Student: The target is a transporter associated domain-containing protein from Micromonosporaceae, and the binder is a nanobody.

Target sequence: MVRETDGALLLPGDFPLHDLPDVGVRLTFPLPRDYTTVAGLVLAGLGRLPTGPGDTVRLPGLTVEVVEVADRAVRRVRLRGPAAQC

Starting design: QVQLQESGGGLVQAGGSLRLSCAASGHTSSIYKIGWFRQAPGKEREFVGAIRWSIGLTSYADSVKDRFTISRDNAKNTVYLEMNNLKPEDTAVYYCAAIIGPRPNFRRPGEWDYWGQGTQVTVSS

Backbone model:
Amino acid sequence: MVRETDGALLLPGDFPLHDLPDVGVRLTFPLPRDYTTVAGLVLAGLGRLPTGPGDTVRLPGLTVEVVEVADRAVRRVRLRGPAAQC
Amino acid sequence: QVQLQESGGGLVQAGGSLRLSCAASGHTSSIYKIGWFRQAPGKEREFVGAIRWSIGLTSYADSVKDRFTISRDNAKNTVYLEMNNLKPEDTAVYYCAAIIGPRPNFRRPGEWDYWGQGTQVTVSS
Repeated sequence: MVRETDGALLLPGDFPLHDLPDVGVRLTFPLPRDYTTVAGLVLAGLGRLPTGPGDTVRLPGLTVEVVEVADRAVRRVRLRGPAAQC
Repeated sequence: QVQLQESGGGLVQAGGSLRLSCAASGHTSSIYKIGWFRQAPGKEREFVGAIRWSIGLTSYADSVKDRFTISRDNAKNTVYLEMNNLKPEDTAVYYCAAIIGPRPNFRRPGEWDYWGQGTQVTVSS
């Protein structure tokens, strides 16, 4: 986990969604259990294979941006928005 | 089954804004996602954006991201497409659509189970 200077949170794609509260991400609703990792959330919300950096999905108060793709997998994401602020 | 009805289309000047509505009725508890597609004359129907019905997870086509926003009114079984900074290339018939289960490739129109009739949006220069 890396906090960037503009307040964005950099996470690996395999970061467990259940651990988001531990890094200061507060959603206003529970996520369904069929989403397991940040990469899984991105793939479920994107509706296509990831094409590279810049692919984005959004939740209320949170934007999840792909920053690294390798082997058709989301390797790293950036979280922004009120839900990701400490 | 699910029925979908779009409304809110019309003529708008470039740079303007419009909000489309998609009202869902029937077996709405089965809805997994609502999506917006558009079709300009002579072109194939293209993905605009989608929302997971239960949690507000959204994504958009690159051509409209940062200009278009999808939201849901839980009390009304209605999804909105807010279109800002409209351009002449946004001129199309806009369709809402629904799927009742997860689809890995849901940007493809063929993955969607139910469709509205469409509403015309015309953006003048």

How does it sit?

Tutor: Every structure and outcome here is computed, not measured. Numbering runs sequentially along each chain, without an antibody scheme.

In the binder's CDR2, Arg52 forms a salt bridge with target Asp34 and hydrogen-bonds to target Tyr35. Ile55 rests on target Pro32 and Tyr35, and Leu57 nestles among target Tyr35, Leu41, Gly45, Val57 and Leu59. Binder Thr58 pairs backbones with target Arg58, while binder Ser59 and framework Lys65 hydrogen-bond to the backbones of target Gly45 and Gly54, respectively. From CDR3, Phe106 and Arg107 cover the target's stretch from Gly45 to Arg48.

Student: The first trial is Gly56→Ala/Ile100→Leu. Is it likely to gain or lose affinity?

Tutor: Likely to gain, and it becomes the incumbent, our best design so far. In CDR2, Gly56 only grazes target Arg58, Leu59 and Pro60, whereas alanine settles against Pro60. Binder position 100, in CDR3, makes no lasting contact either way. A methyl group meeting a proline ring is a plausible explanation, but neither change is tested alone.

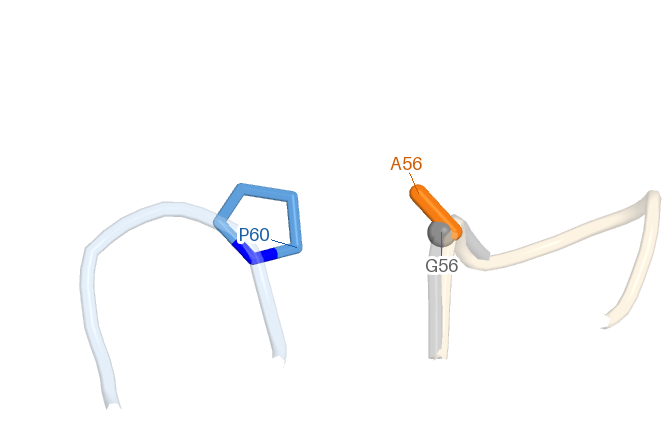
Gly56→Ala beside target Pro60, with the old side chain gray, the new one orange and target residues blue. These views use one predicted model apiece and draw its polar contacts as dashes; the text counts only contacts that most of the models share.

Student: Is adding Lys33→Asn worth synthesizing if I want a design predicted to bind more tightly?

Tutor: Yes, it is predicted to bind better and joins the incumbent. This CDR1 lysine just brushes target Ala44, and asparagine has no steady contact. However, neighboring binder Tyr32 gains a hydrogen bond to target Asp34, while binder Arg52 stops packing against target Tyr35. The benefit may be indirect, with the shorter, neutral side chain letting its neighbors settle differently.

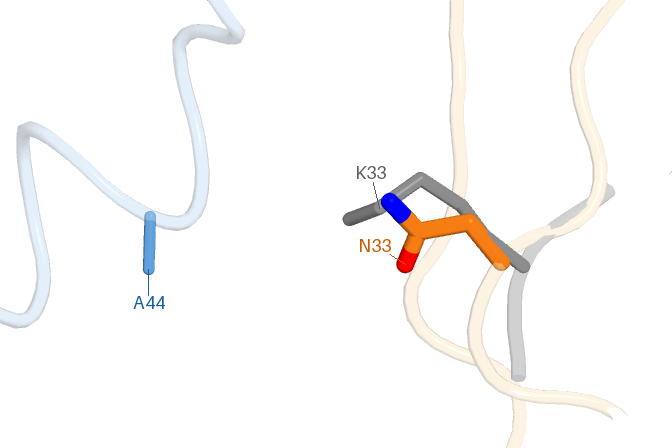
Lys33→Asn with target Ala44.

Student: How does Arg52→Tyr look for binding?

Tutor: Poor; predicted binding deteriorates sharply. Tyrosine keeps the hydrogen bond to target Tyr35 and adds packing and a hydrogen bond at target Ala44, but a neutral ring cannot replace the salt bridge to Asp34. Binder Tyr32 also releases Asp34, and binder Leu57 leaves Tyr35. I infer that pairing with that acid matters more than the new contacts.

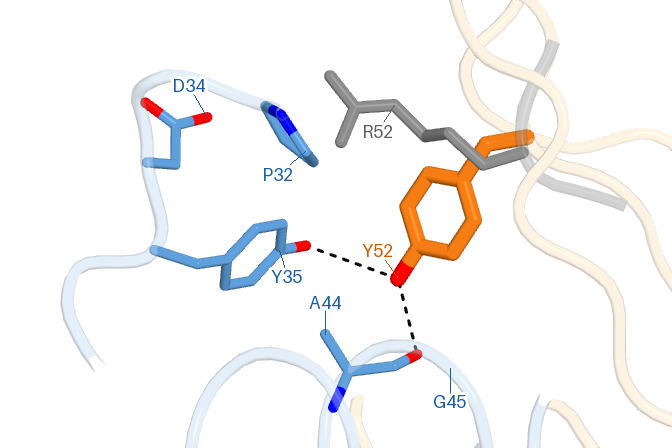
Arg52→Tyr among target Pro32, Asp34, Tyr35, Ala44 and Gly45.

Student: I need a binder at least as good as the incumbent. Does Ile55→Leu/Phe106→Tyr clear that bar?

Tutor: No, it falls far short in the prediction. In the incumbent, Ile55 touches target Phe29, Pro32, Tyr35 and Leu59; leucine, which branches farther from the backbone, misses Tyr35. Binder Tyr106 keeps its contacts with target Leu46 and Gly47 but trades packing on Gly45 for a hydrogen bond to its backbone. The bond from binder Tyr32 to target Asp34 also disappears. Either change could be responsible.

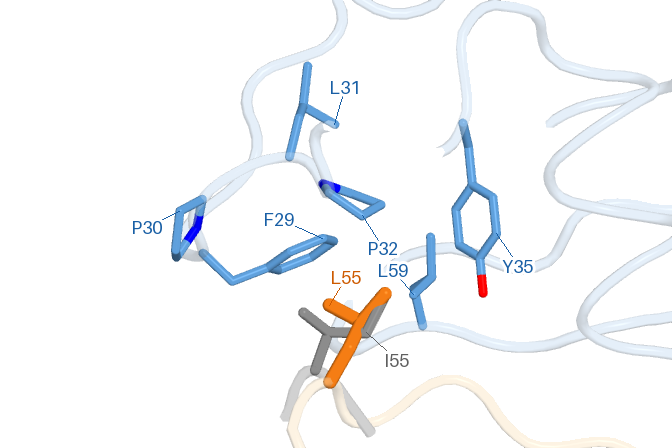
Ile55→Leu with target residues including Phe29, Pro32, Tyr35 and Leu59.

Student: Following Ser59→Glu, how does the binder compare with the incumbent?

Tutor: It is expected to bind much worse, and no reliable pose emerges. The binder's small serine hydrogen-bonds to the backbone of target Gly45. Glutamate is longer and charged, and it cannot donate a hydrogen bond to a backbone carbonyl, so it may suit neither the space nor the partner.

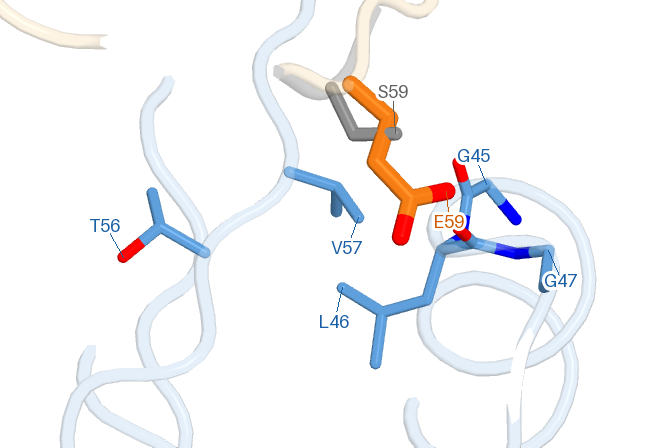
Ser59→Glu overlaid on the incumbent's pose, near target Gly45, Leu46 and Val57.

Student: Would Pro104→Leu/Phe106→Leu be expected to gain or lose affinity?

Tutor: It is likely to lose a great deal. The incumbent's Pro104 pairs backbones with target Arg48, but leucine there hardly reaches the target. Binder Leu106 holds on to target Gly47 while losing the ring's coverage of Gly45 and Leu46. Despite new contacts from binder Leu57 and Lys65, both links to target Asp34 go, as does binder Arg107's backbone bond to Gly47. A flat ring may suit this glycine-rich surface better, though the two changes cannot be separated.

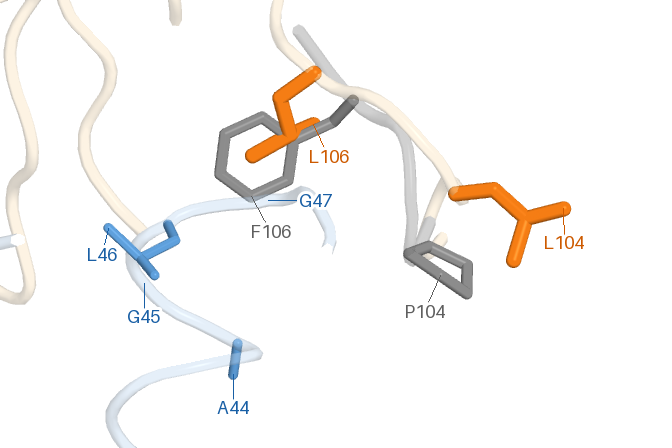
Pro104→Leu/Phe106→Leu with target Ala44, Gly45, Leu46 and Gly47.

Student: Judging by predicted affinity, is Arg107→Phe worth making?

Tutor: No, it probably binds far worse, and its placement is uncertain. Binder Arg107 hydrogen-bonds to the backbones of target Leu46 and Gly47 and lies against Gly47 and Arg48. Phenylalanine removes a positive charge near target Arg48, which might seem helpful, but its side chain offers no hydrogen bonds. Arginine's polar contacts apparently outweigh any repulsion.

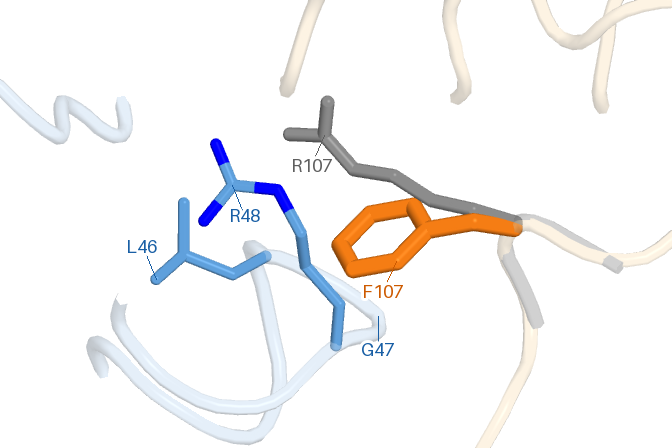
Arg107→Phe overlaid on the incumbent's pose, beside target Leu46, Gly47 and Arg48.

Student: What is the outlook for Arg52→Ile/Ser59→Ile?

Tutor: Poor, with a steep predicted decline and no trustworthy pose. These changes remove the binder side chains that bond to target Asp34, Tyr35 and the Gly45 backbone. Isoleucine can supply neither a salt bridge nor a side-chain hydrogen bond, so both losses could contribute.

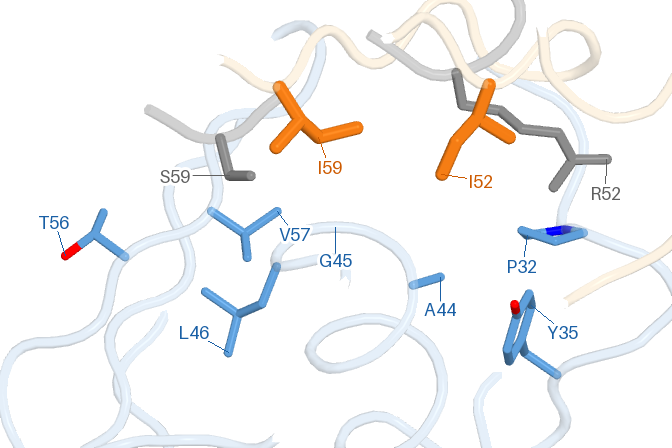
Arg52→Ile/Ser59→Ile with target residues including Pro32, Tyr35, Gly45 and Val57.

Student: Does Tyr32→Asp/Arg107→Lys at least match the incumbent?

Tutor: No, it is predicted to fall well below it, without a dependable pose. Binder Tyr32 hydrogen-bonds to target Asp34, so aspartate would put one acid near another. Lysine retains the charge of binder Arg107 but lacks the flat, multi-donor tip that may suit the target's Leu46 to Arg48 stretch. This pair cannot tell us whether lysine alone is tolerated.

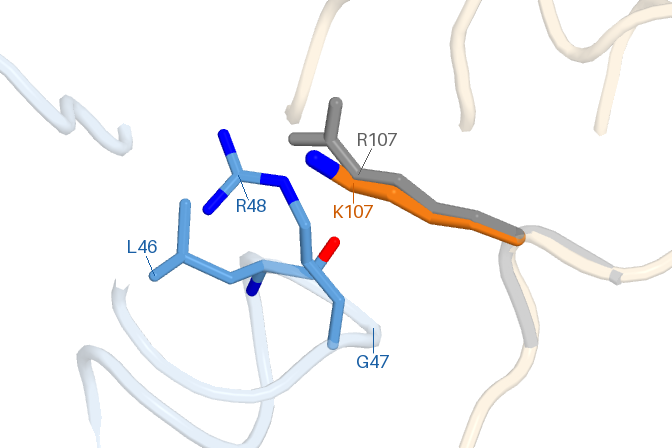
Arg107→Lys overlaid on the incumbent's pose, beside target Leu46, Gly47 and Arg48.

Student: With Thr58→Trp, how does binding compare?

Tutor: It is modelled as worse than the incumbent's. Tryptophan preserves the backbone pairing with target Arg58 and adds packing against target Arg58, Leu59 and Pro60. Binder Leu57, Ser59 and Tyr60 also gain contacts, but Leu57 loses target Tyr35. Perhaps the bulky ring shifts CDR2 from its preferred seat. More contact need not mean a better fit.

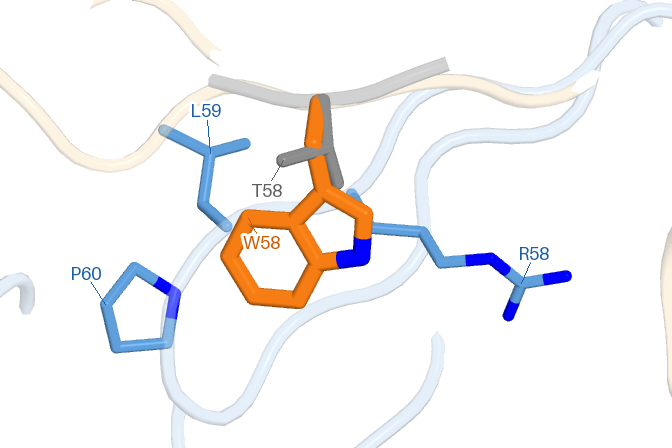
Thr58→Trp with target Arg58, Leu59 and Pro60.

Student: Should Ser59→Asp raise or lower the computed affinity?

Tutor: It is predicted to lower it greatly, leaving no convincing pose. Aspartate is shorter than glutamate yet fares similarly, so glutamate's length is not the whole explanation. Both replace the hydroxyl that bonds to target Gly45 with a larger, charged group, probably in a sheltered spot.

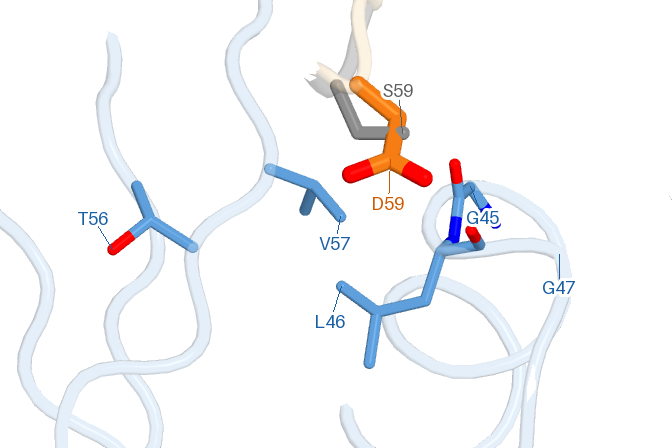
Ser59→Asp overlaid on the incumbent's pose, near target Gly45, Leu46 and Val57.

Student: Do the predictions make Arg52→Ile/Phe106→Thr worth synthesizing?

Tutor: No, it probably binds much worse. Binder Ile52 touches target Ala44 in place of the bonds to Asp34 and Tyr35, and binder Thr106 only skims target Gly47. CDR3 appears to shift: Pro104 gives up target Arg48 for Ala44, and Asn105 bonds to the Ala44 and Gly45 backbones. Binder Leu57 also loses target Tyr35. The new contacts seem not to make up for losing the salt bridge and ring together.

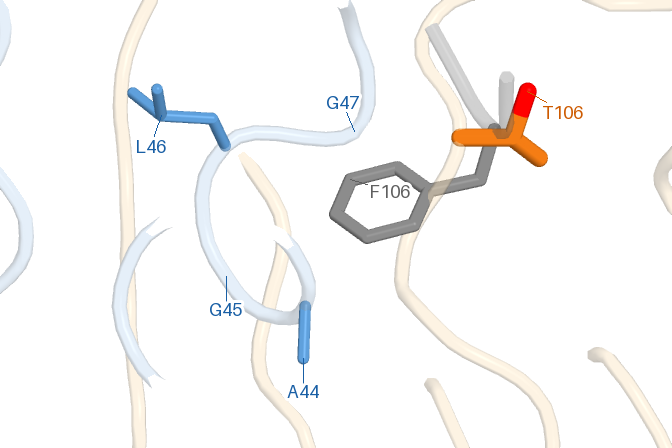
Phe106→Thr with target Ala44, Gly45, Leu46 and Gly47.

Student: How does Ile55→Leu/Ser59→His look?

Tutor: Poor; computed binding drops heavily, and the pose is unresolved. Leucine reshapes the side chain lying against target Phe29, Pro32, Tyr35 and Leu59. Histidine can donate a hydrogen bond, but its ring may be too large for serine's place by target Gly45. Neither change is isolated here.

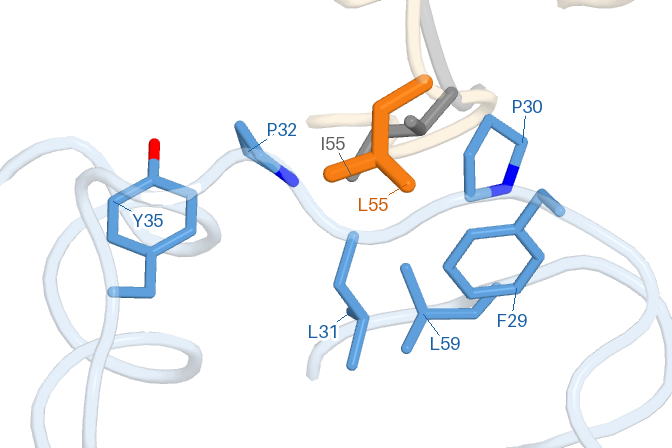
Ile55→Leu with target residues including Phe29, Pro32, Tyr35 and Leu59.

Student: Is Pro104→Ala at least as good as the incumbent?

Tutor: Yes, it roughly matches it in the prediction, though the incumbent keeps proline. Alanine makes the same backbone hydrogen bond with target Arg48. That contact uses the main chain, which probably explains why the ring is dispensable.

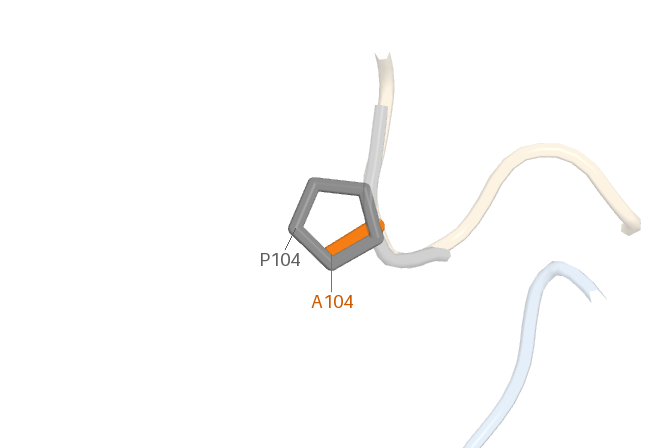
Pro104→Ala, with no target residue close enough to be drawn.

Student: Where does Ser59→His/Phe106→Trp stand against the incumbent?

Tutor: It is expected to bind far worse, with no credible pose. Histidine may again crowd the site by target Gly45, while tryptophan enlarges the ring lying across Gly45, Leu46 and Gly47. Every other replacement of binder Ser59 also fares badly, so we cannot pin this on tryptophan.

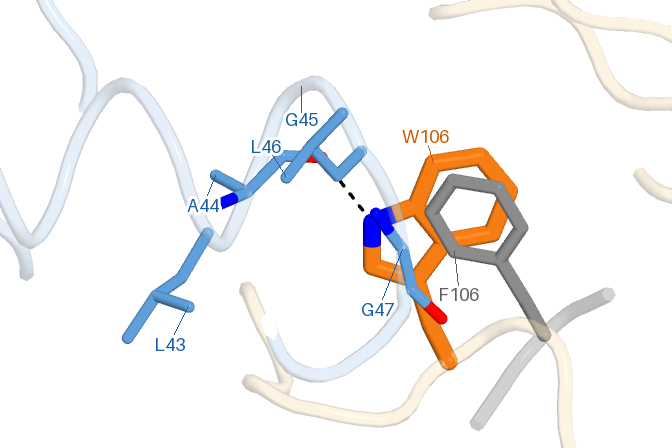
Phe106→Trp with target residues Leu43 through Gly47.

Student: Is Leu57→Asn/Thr58→Tyr likely to gain or lose affinity?

Tutor: Likely to lose heavily, and the binder cannot be placed with confidence. Binder Leu57 occupies the largely hydrophobic patch of target Tyr35, Leu41, Gly45, Val57 and Leu59, where a polar amide would be a poor match. Tyrosine adds bulk where the binder pairs backbones with target Arg58, as tryptophan does. Both may contribute.

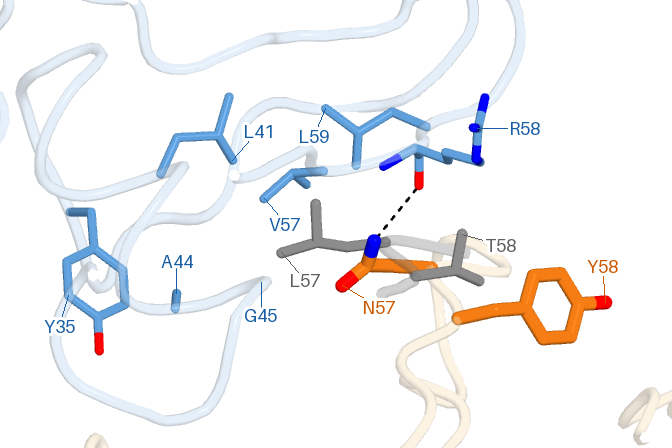
Leu57→Asn/Thr58→Tyr among target residues including Tyr35, Leu41, Val57, Arg58 and Leu59.

Student: If higher predicted affinity is the goal, is Asn105→Gln worth making?

Tutor: Probably not; predicted binding looks unchanged, so the incumbent stays. Either amide only brushes target Gly47 and Arg48. Binder Pro104 and Arg107 lose their backbone pairings with target Arg48 and Gly47, and binder Phe106 slips off Gly45. The contacts do not explain why those losses cost so little.

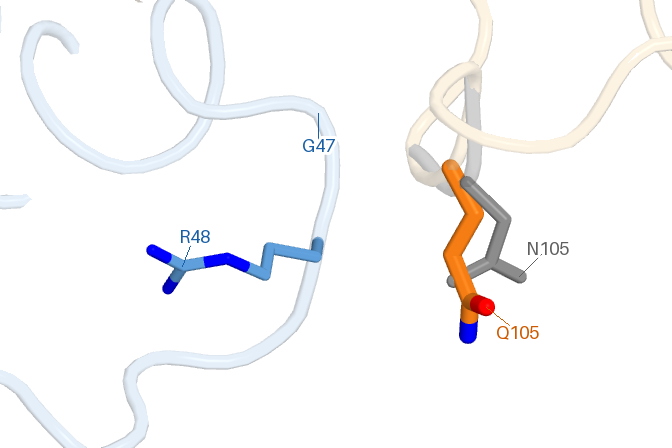
Asn105→Gln with target Gly47 and Arg48.

Student: Which design comes out best overall?

Tutor: The one carrying Lys33→Asn/Gly56→Ala/Ile100→Leu. It is predicted to bind far better than the start, with a confidently modelled interface.

Final design: QVQLQESGGGLVQAGGSLRLSCAASGHTSSIYNIGWFRQAPGKEREFVGAIRWSIALTSYADSVKDRFTISRDNAKNTVYLEMNNLKPEDTAVYYCAAILGPRPNFRRPGEWDYWGQGTQVTVSS

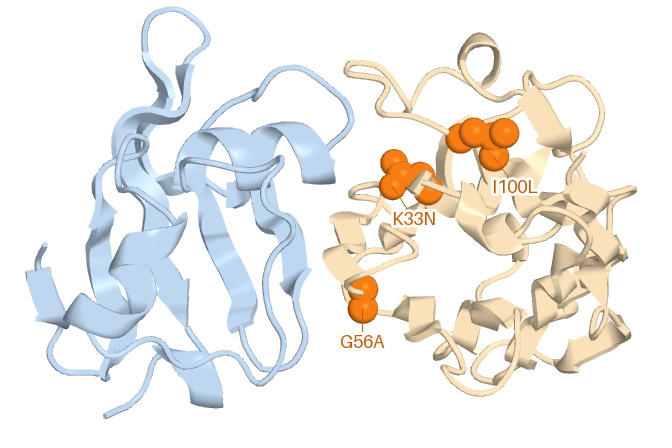
The whole final complex, with the target pale blue, the binder pale orange and side chains that differ from the start as orange spheres.

Student: So what does this target want from a binder?

Tutor: The predictions favor a snug CDR2 with specific polar partners. Target Asp34 is best met by binder Arg52, supported by Tyr32, with asparagine preferred to lysine at binder position 33. Binder position 59 favors a small hydroxyl reaching the target's Gly45 backbone.

The target's hydrophobic surface around Tyr35, Leu59 and Pro60 suits binder Ile55, Ala56 and Leu57, with a modest threonine at binder position 58 pairing backbones. In CDR3, the predictions favor Phe106 lying across target Gly45 to Gly47 and Arg107 bonding to the backbone there. The evidence for binder positions 32, 55, 56, 57 and 106 is less direct, since they change only in pairs. Binder positions 104 and 105 tolerate alanine and glutamine, respectively.

The predictions argue against removing either interface arginine, putting acidic or larger side chains at binder position 59, and adding aromatic bulk at binder position 58 merely to touch more of the target.